# Reviewing a minibinder against a Sphingobacteriaceae GCN5 family acetyltransferase

The starting design is a 76-residue, three-helix minibinder that sits across strands, loops and helices of a GCN5 family acetyltransferase from Sphingobacteriaceae. All complexes described here are modeled, and all binding outcomes are predicted from them rather than measured.

Target sequence: MTTEIYLRPLALKDAEVSYRWRNDPEVWLYTKFMLKQPITAEIEKQWLLNKLDLTNEKRFAICVKNTNEYIGNIQLLDIANETAEFHLFIGEKKYWGKGIGYHASLMLLKYAFYNLNLKNVFLEVHAENLAAYSIYKKVGFQPVSQQSDFIKMVINASVLATIH

Starting binder: MDVLDGPDLDDLTAEERREYRRLLREHAFAYQREARARGEPHTIEDAFFNSGGRKLTEEQKKRKYKLMDYFFYSMI

Predicted complex (target, then binder):
């Protein structure tokens, strides 16, 4: 794994890239939803305008260090009571399977636990997405329940400090 | 009760919103699974706007758009 990444705050102009990810059915493999109409950059931009000022969310762009290419999103949602929900998405398929999800997850969790002083972070992963599940286990998330096709996983601050 | 007629997202605590998002996901995936089994279109919009032929008020439409956007755009 030689691709180095960094995280930066998600910005409005990122909609000019991310709208394409929403239109790609391979990106939605496990959800298998269809769109009634394609998402345009303007639709994505309006959505981001509604989200970027929220104080209970922190949204980041995942970027390749040497090119600054914006390749995915990672975020904390519903931040409250020292907890948050974790979301990760690598939108550029050529970067799948390169350990980027693992490293981005560690970066965000360090921010969550050390800068935001959260105690617990949760995620939900599709039960058939064995690759993502394996990455989250390696990061330190543990399964706590399953509802329908999704597994809820949690990590607390002490676990991250212990294993990393 | 119809999960799409639940509480306003702005009135929920963070824990309540997480649970409600789980319920919205179950609703949408149940719809999608059923539609796929019938060989029918299965868009995310249809999961939230299928009214069985009823005319929706503007307030009902606004609520369904808010829920759909919350569900859909929280996944990326």
């Amino acid at each position: 794994m030689t691709t180095e990444i960094y995280l930066r705050p998600l910005a409005l102009k990122d909609a000019e890239v991310s709208y394409r990810w929403r239109n790609d059915p391979e990106v939605w493999l496990y959800t298998k939803f269809m769109l009634k109409q394609p998402i345009t950059a303007e639709i994505e931009k309006q959505w981001l305008l509604n989200k970027l000022d929220l104080t209970n969310e922190k949204r980041f762009a995942i970027c390749v260090k040497n090119t600054n290419e914006y390749i995915g999103n990672i975020q904390l949602l519903d931040i409250a009571n020292e907890t948050a929900e974790f979301h990760l998405f690598i939108g550029e398929k050529k970067y799948w399977g390169k350990g980027i999800g693992y490293h981005a997850s560690l970066m965000l969790l360090k921010y969550a636990f050390y800068n935001l002083n959260l105690k617990n972070v949760f995620l939900e992963v599709h039960a058939e997405n064995l690759a993502a599940y394996s990455i989250y286990k390696k990061v330190g998330f543990q399964p706590v329940s399953q509802q329908s096709d999704f597994i809820k996983m949690v990590i607390n601050a002490s676990v991250l400090a212990t294993i990393h | 009760m119809d999960v799409l007629d639940g509480p306003d997202l702005d009135d929920l605590t963070a824990e309540e919103r997480r649970e409600y998002r789980r319920l919205l996901r179950e609703h949408a995936f149940a719809y999608q699974r059923e539609a796929r089994a019938r060989g029918e279109p299965h868009t995310i919009e249809d999961a939230f706007f299928n009214s069985g032929g009823r005319k929706l008020t503007e307030e009902q439409k606004k609520r369904k758009y808010k829920l759909m956007d919350y569900f859909f755009y929280s996944m990326i």

Binder helix 1 presents arginines to the target's acidic Asp78, Glu85 and Glu124, then runs past target Phe33. The following loop and helix 2 hydrogen-bond to the backbone around target Met34. Helix 3 and the tail lay largely hydrophobic side chains against target Arg22, Trp28 and Trp47.

Each candidate mutates the reference, meaning the best binder so far, and is compared with it. Mutations carry forward only when a candidate becomes the reference.

## 1. Ile76Trp

The binder's terminal Ile76 rests against target Arg22, Trp28 and Phe89. With Ile76Trp, predicted binding is essentially unchanged. The indole also reaches target Trp21 and Val27, while binder Ala28 leaves target Phe33. The site appears to accept extra bulk without rewarding it.

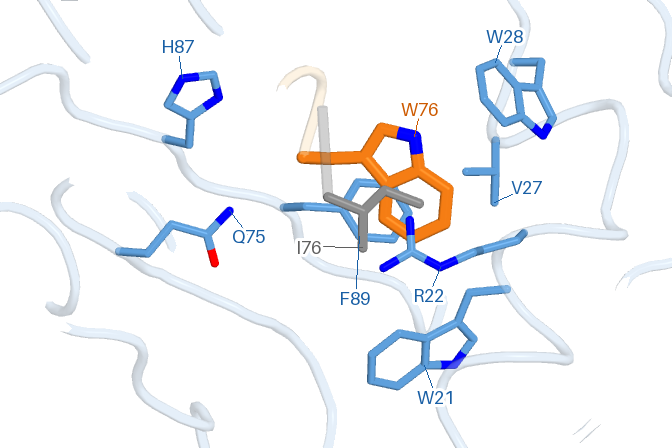
Ile76Trp, with the old side chain gray, the new one orange, and target residues including Trp21, Arg22, Trp28 and Phe89 blue. In every panel, a dashed line is a polar contact in that particular model; some don't hold up in repeat predictions, and the text doesn't count them.

## 2. Arg22Lys, Gln32Trp and Tyr73Phe

Binder Arg22 hydrogen-bonds to target Gln147, Gln32 to the backbone of target Thr31, and Tyr73 lies against target Arg22 and Trp47. In silico, these mutations together should lower affinity. The binder cannot be placed reliably. Altered hydrogen bonding may contribute, but no single mutation can be blamed.

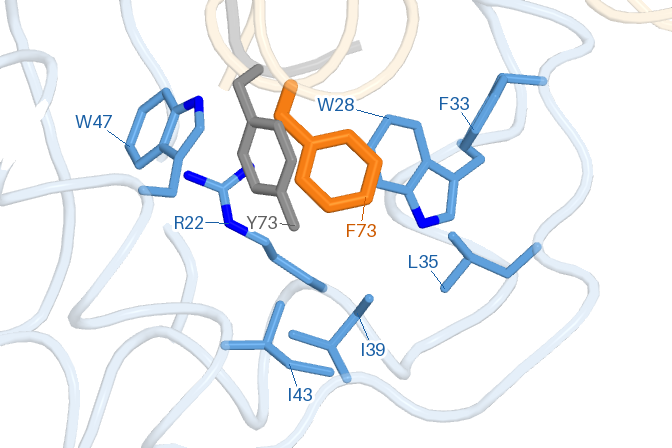
Tyr73Phe near target Arg22, Trp28, Ile39 and Trp47.

## 3. His42Pro

Binder loop residue His42 touches target Met34 and hydrogen-bonds to the target backbone at Lys32 and Met34. His42Pro is worth a look, because it hardly moves predicted binding. Of those contacts, proline keeps only the backbone bond to Met34. New contacts from binder Tyr31 and Glu45 may offset the losses. The starting design remains the reference.

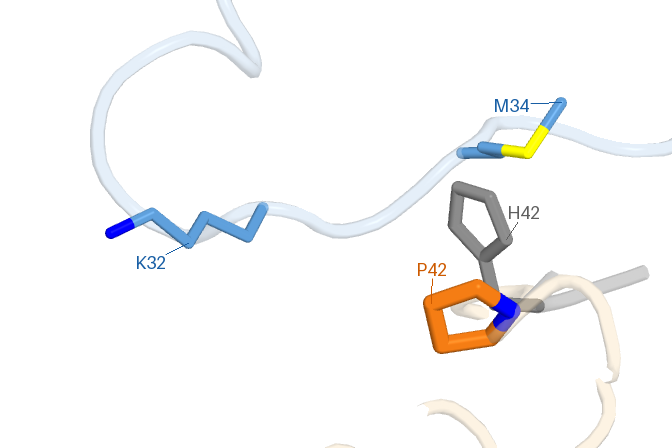
His42Pro beside target Lys32 and Met34.

## 4. Met75Tyr

Met75, in binder helix 3, nestles against target Trp28 and Thr31. Following Met75Tyr, the binder is expected to bind less tightly. Its placement becomes uncertain, and one possibility is that a rigid ring fits poorly where flexible methionine can adapt.

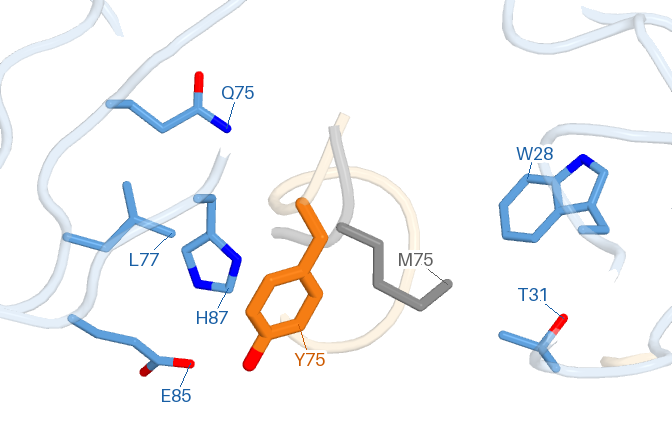
Met75Tyr with target Trp28, Thr31, Glu85 and His87.

## 5. Arg25Leu, Glu26Thr and Arg36Trp

Along binder helix 1, Arg25 forms a salt bridge with target Glu124, Glu26 hydrogen-bonds to target Gln147, and Arg36 sits near the like charge of target Lys32. With all three replaced, computed binding deteriorates. No dependable arrangement emerges. Lost polar contacts may outweigh any relief of repulsion, though the effects cannot be separated.

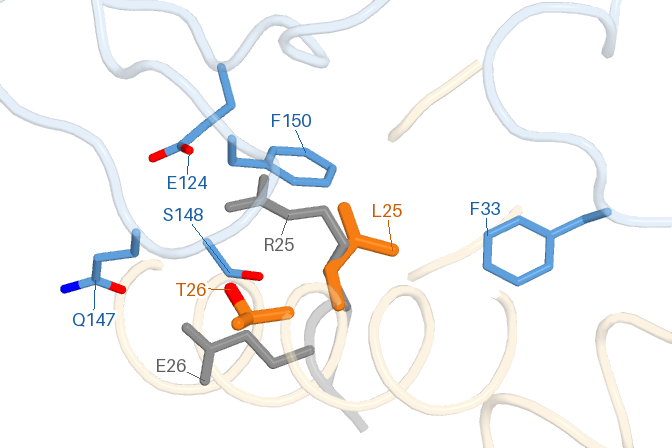
Arg25Leu and Glu26Thr near target Glu124, Gln147 and Phe150.

## 6. Arg18Tyr

Arg18, in binder helix 1, hydrogen-bonds to target Thr83 and the backbone of target Asp78. In silico, Arg18Tyr should raise affinity. Tyrosine lies against a different patch, target Phe122, Glu124 and Lys152, and hydrogen-bonds to Glu124. A ring with a polar tip probably suits this mixed aromatic and charged surface. This candidate becomes the reference.

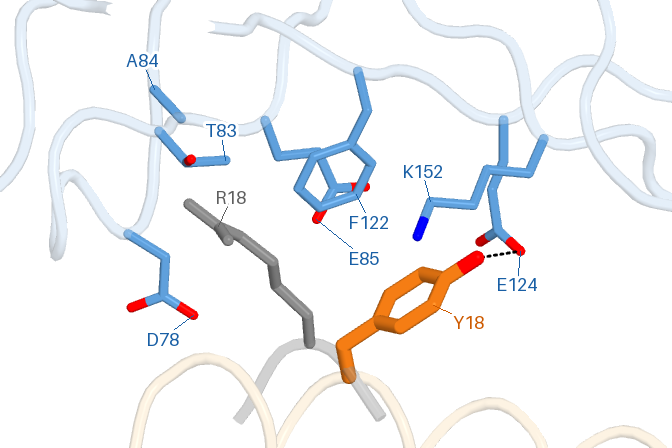
Arg18Tyr among target Asp78, Thr83, Phe122, Glu124 and Lys152.

## 7. His42Pro

In the reference carrying Tyr18, binder His42 makes no consistent target contact. His42Pro is worth another look, because here it improves predicted binding. Proline rests against target Met34 and makes a backbone hydrogen bond with it, while binder Gln32 regains its bond to target Thr31. Proline may steady a loop that has loosened in this background, which would explain the contrast with candidate 3. The reference now carries Tyr18 and Pro42.

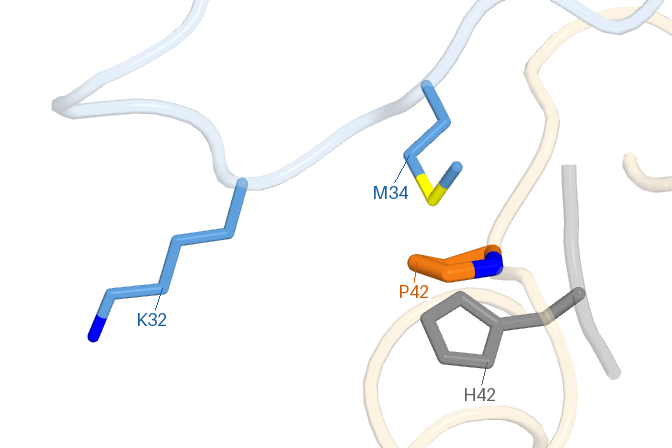
His42Pro beside target Lys32 and Met34, with the old binder laid onto the new pose.

## 8. Phe72Ile

Phe72, in binder helix 3, touches target Arg22, Trp28, Leu35 and Ile39. Following Phe72Ile, the binder is predicted to hold about as tightly as the reference. Isoleucine retains only Trp28, and binder Glu45 gains contacts with the target loop. An aromatic ring seems dispensable here.

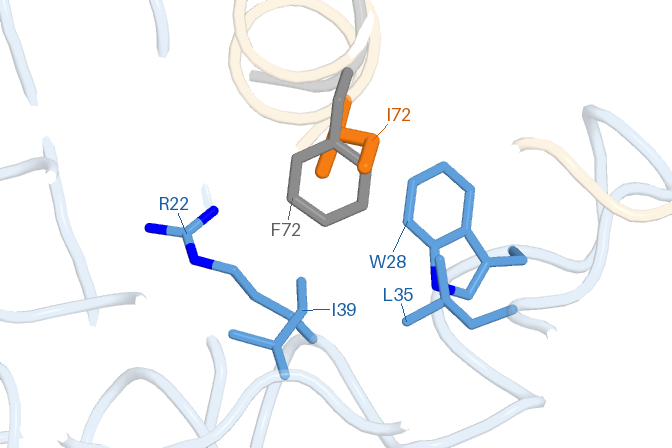
Phe72Ile with target Arg22, Trp28, Leu35 and Ile39.

## 9. Arg17Tyr

Arg17, in binder helix 1, forms a salt bridge with target Asp78. With Arg17Tyr, modeled binding deteriorates sharply. Tyrosine still touches Asp78 but cannot complement its charge, and binder Arg21 trades target Glu124 for Asp78. This suggests that the aspartate needs a positive partner.

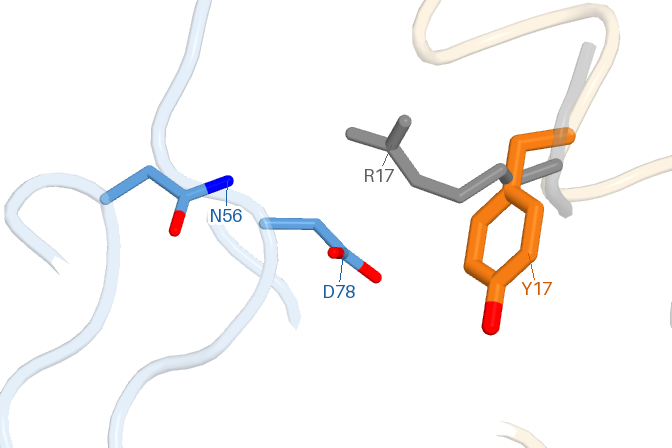
Arg17Tyr near target Asn56 and Asp78.

## 10. Met75Gln

Binder Met75 now contacts target Trp28, Thr31 and Phe150. In silico, Met75Gln should lower affinity. The binder shifts, bringing glutamine against target Tyr30, Phe89 and Trp96, with a backbone bond to target Ile90. The polar amide probably suits the original, largely nonpolar site poorly. Alongside Met75Tyr, this suggests that both shape and hydrophobicity matter.

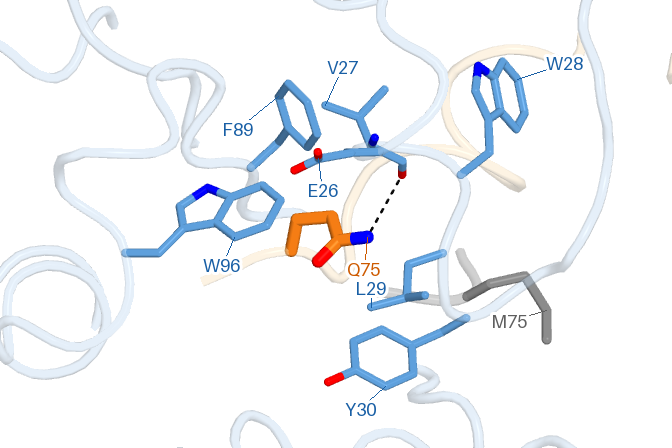
Met75Gln near target Trp28, Tyr30, Phe89 and Trp96, with the old binder laid onto the new pose.

## 11. Phe71Tyr

Phe71, in binder helix 3, leans on target Phe33. Phe71Tyr is worth a look, because it leaves predicted binding about level. Tyrosine only grazes Phe33, and binder Phe29 loses some packing, while binder Asp69 gains a hydrogen bond to target Trp47. These changes may balance out.

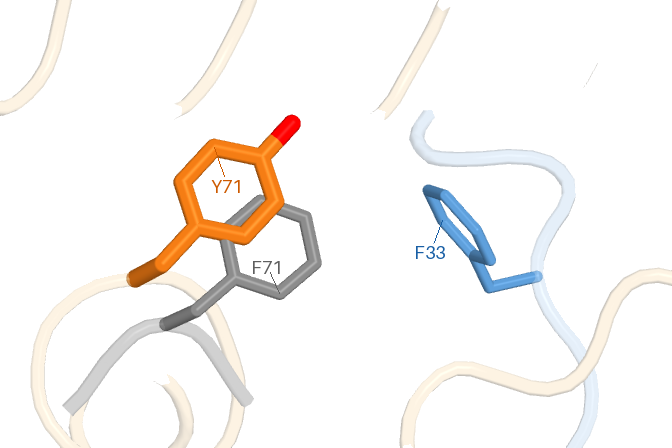
Phe71Tyr beside target Phe33.

## 12. Phe71His

Phe71His replaces the same binder ring beside target Phe33. Following this mutation, the binder is expected to bind far less tightly. Its position is unresolved. A smaller, more polar ring may disturb local hydrophobic packing, but losing Phe33 alone is an unlikely explanation, since tyrosine scarcely reaches it either.

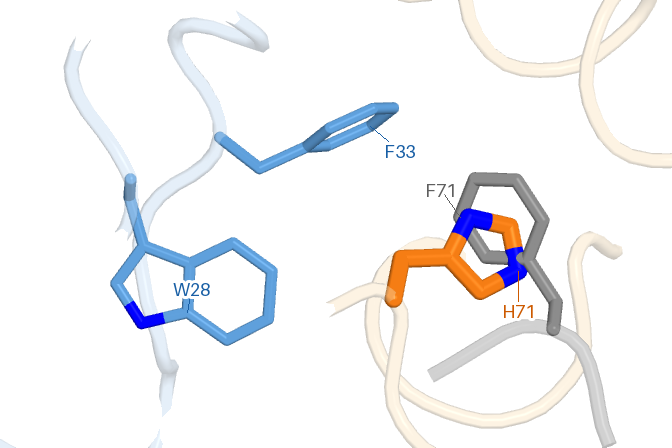
Phe71His near target Trp28 and Phe33, with the variant laid onto the reference pose.

## 13. Ile76Met

Binder Ile76 now touches target Arg22, Val27 and Trp28, and its backbone bonds to target His87. With Ile76Met, computed binding stays about the same. Methionine keeps the packing and adds target Phe89, but loses the hydrogen bond. As with tryptophan, another hydrophobic side chain seems to serve equally well.

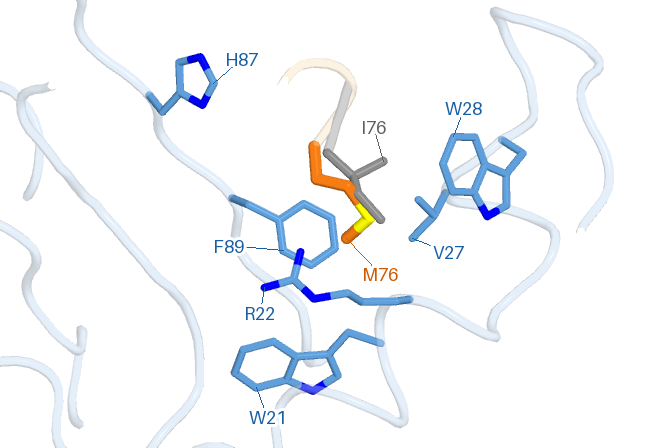
Ile76Met among target Arg22, Val27, Trp28, His87 and Phe89.

## 14. Tyr73Phe

Tyr73, in binder helix 3, lies against target Arg22 and Trp47 and hydrogen-bonds to target Glu44. In silico, Tyr73Phe should reduce affinity. The binder shifts, and the ring ends up at target Thr31 and Phe150. The hydroxyl probably helps locate helix 3, and its removal may also contribute to the result for candidate 2.

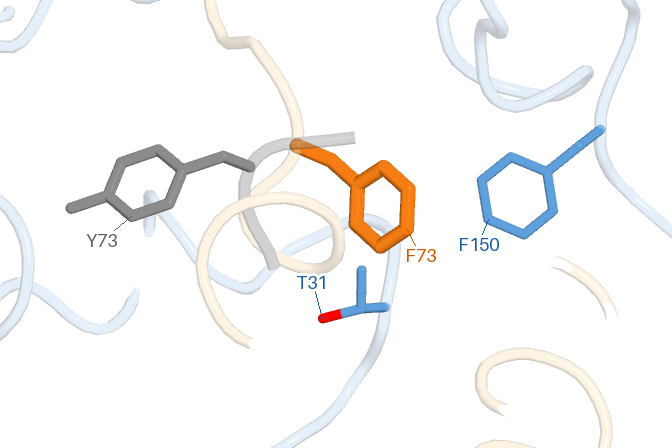
Tyr73Phe with target Thr31 and Phe150, the old binder laid onto the new pose.

## 15. Phe29Arg, Ile44Lys and Met75Tyr

Binder Phe29, Ile44 and Met75, one from each helix, together cover target Trp28, Thr31, Phe33 and Phe150. This combination is worth a look, because it severely impairs predicted binding. The model settles on no trustworthy complex. Putting charges into a hydrophobic patch is a plausible cost, although Met75Tyr is also unfavorable alone in the starting design.

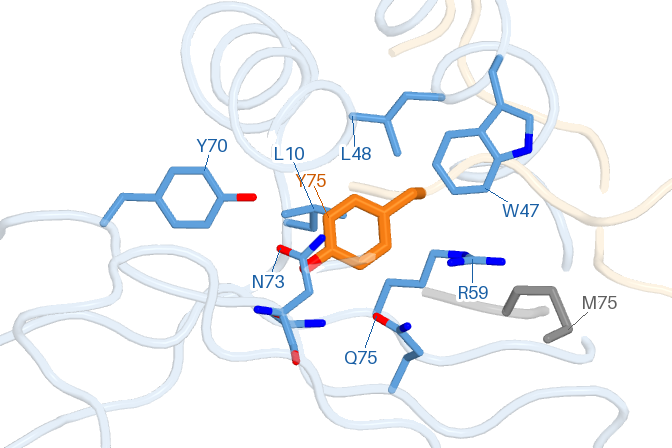
Met75Tyr near target Trp47, Leu48, Phe60 and Tyr70, with the variant laid onto the reference pose.

## 16. Arg21Gln, Phe29Leu and Ile44Trp

Binder Arg21 forms salt bridges with target Glu85 and Glu124, while binder Phe29 and Ile44 both touch target Phe33. Following these mutations, predicted binding is much weaker. The new contacts cannot be assigned with confidence. Lost charge pairing, a smaller residue at 29 and crowding at 44 could each contribute.

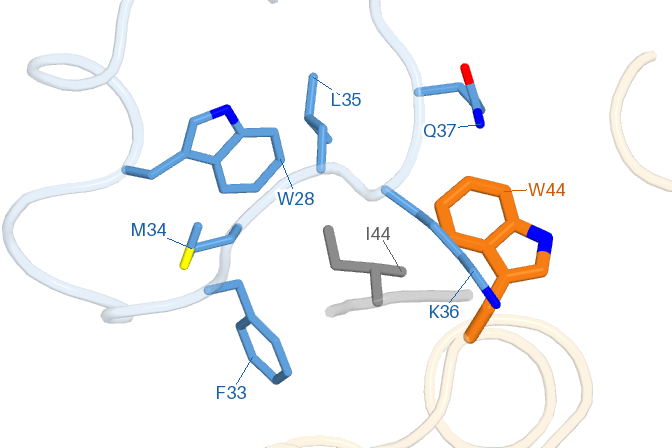
Ile44Trp near target Trp28, Phe33, Met34 and Leu35, with the variant laid onto the reference pose.

## 17. Tyr18Phe

Binder Tyr18 covers target Phe122, Glu124 and Lys152 and hydrogen-bonds to the glutamate. With Tyr18Phe, modeled binding deteriorates. Phenylalanine keeps the same neighbors but cannot make the bond, suggesting that the hydroxyl supplies part of tyrosine's advantage.

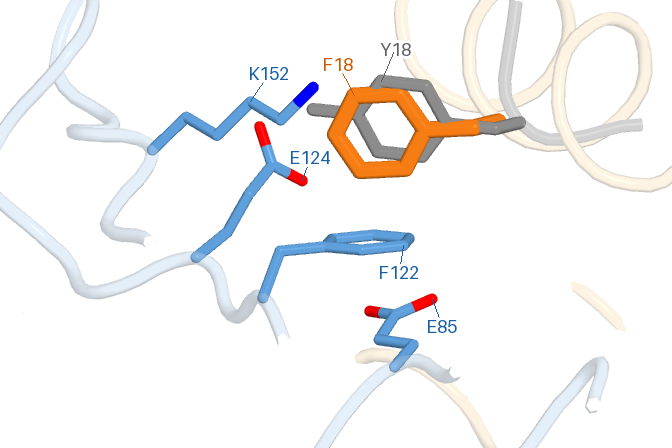
Tyr18Phe with target Glu85, Phe122, Glu124 and Lys152.

## 18. Tyr18Arg, Ala28Met and Ile76Gln

Binder Tyr18 occupies the patch around target Glu124, Ala28 touches target Phe33, and Ile76 meets target Arg22, Val27 and Trp28. In silico, these mutations should greatly lower affinity. Arg18 bonds to target Thr83 instead of Glu124, Met28 still touches Phe33, and Gln76 keeps only Arg22. Reversing Arg18Tyr probably costs something, and a polar tail may add to it, but the individual shares are unknown.

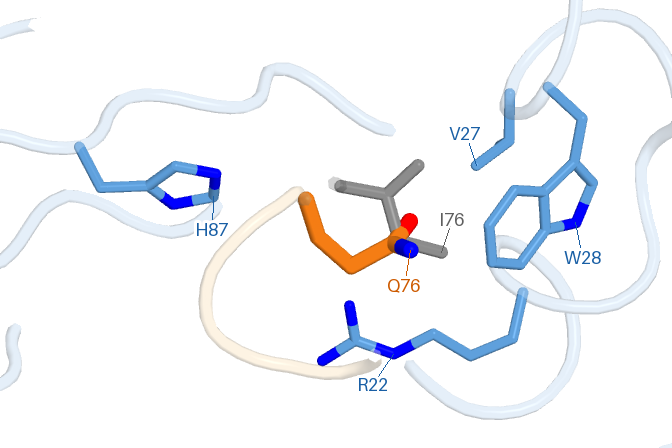
Ile76Gln beside target Arg22, Val27, Trp28 and His87.

## 19. Arg25Met, Asp69Leu and Phe72Leu

Binder Arg25 pairs with target Glu124, hydrogen-bonds to target Gln147 and touches target Phe150. In binder helix 3, Asp69 has no stable partner, and Phe72 meets target Arg22, Trp28, Leu35 and Ile39. This set is worth a look, because it improves predicted binding. Met25 keeps Phe150, Leu69 gains target Trp47, and Leu72 retains Trp28 and Ile39. Hydrophobic cover for Trp47 is a plausible benefit, but none of these mutations is tested alone. All three carry forward.

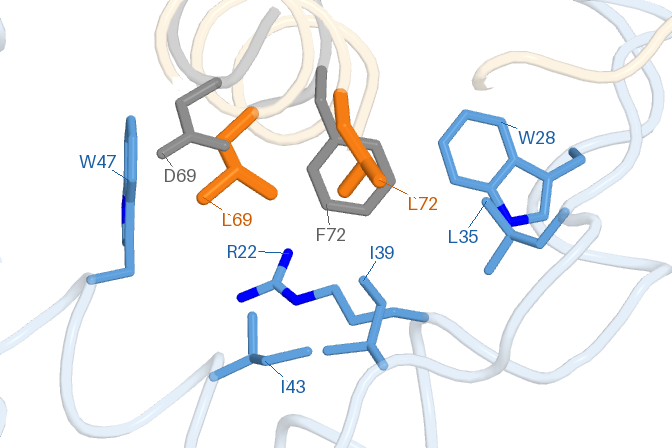
Phe72Leu and Asp69Leu with target Trp28, Leu35, Ile39 and Trp47.

## The best design and what the target favors

Candidate 19 ranks best, carrying Arg18Tyr, Arg25Met, His42Pro, Asp69Leu and Phe72Leu. Its predicted binding is far better than the starting design's, and its interface is modeled with confidence.

Final binder: MDVLDGPDLDDLTAEERYEYRRLLMEHAFAYQREARARGEPPTIEDAFFNSGGRKLTEEQKKRKYKLMLYFLYSMI

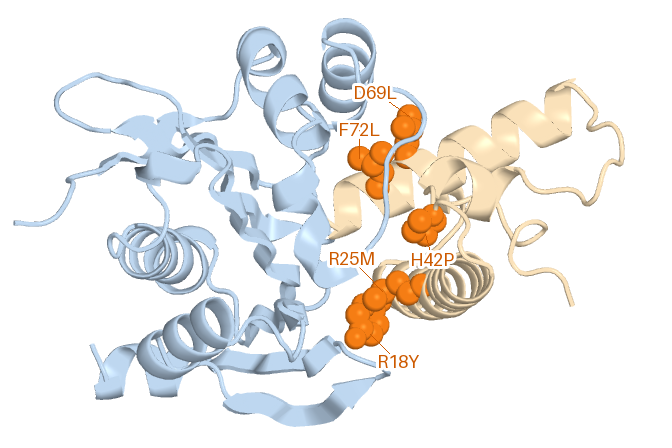
The final complex, with the target pale blue, the binder pale orange, and side chains that differ from the start as orange spheres.

On binder helix 1, the predictions favor arginine at 17 for target Asp78 and tyrosine at 18, whose ring meets target Phe122 and whose hydroxyl reaches target Glu124. Binder Arg21 completes this polar face, while Phe29 and Ile44 cover target Phe33. Those three look worth keeping, although they are varied only in combinations. With Tyr18 present, proline is favored at binder position 42, against target Met34.

On helix 3 and the tail, the predictions favor phenylalanine or tyrosine at 71, tyrosine at 73 for target Glu44 and Trp47, and methionine at 75 against target Trp28 and Thr31. Binder positions 72 and 76 accept several hydrophobic shapes, and Met25, Leu69 and Leu72 are supported as a group.

The predictions argue against removing the charge at binder position 17 or the hydroxyls at 18 and 73, and against histidine at 71 or tyrosine or glutamine at 75. With less certainty, they also disfavor charged residues at 29 and 44 and a polar side chain at 76.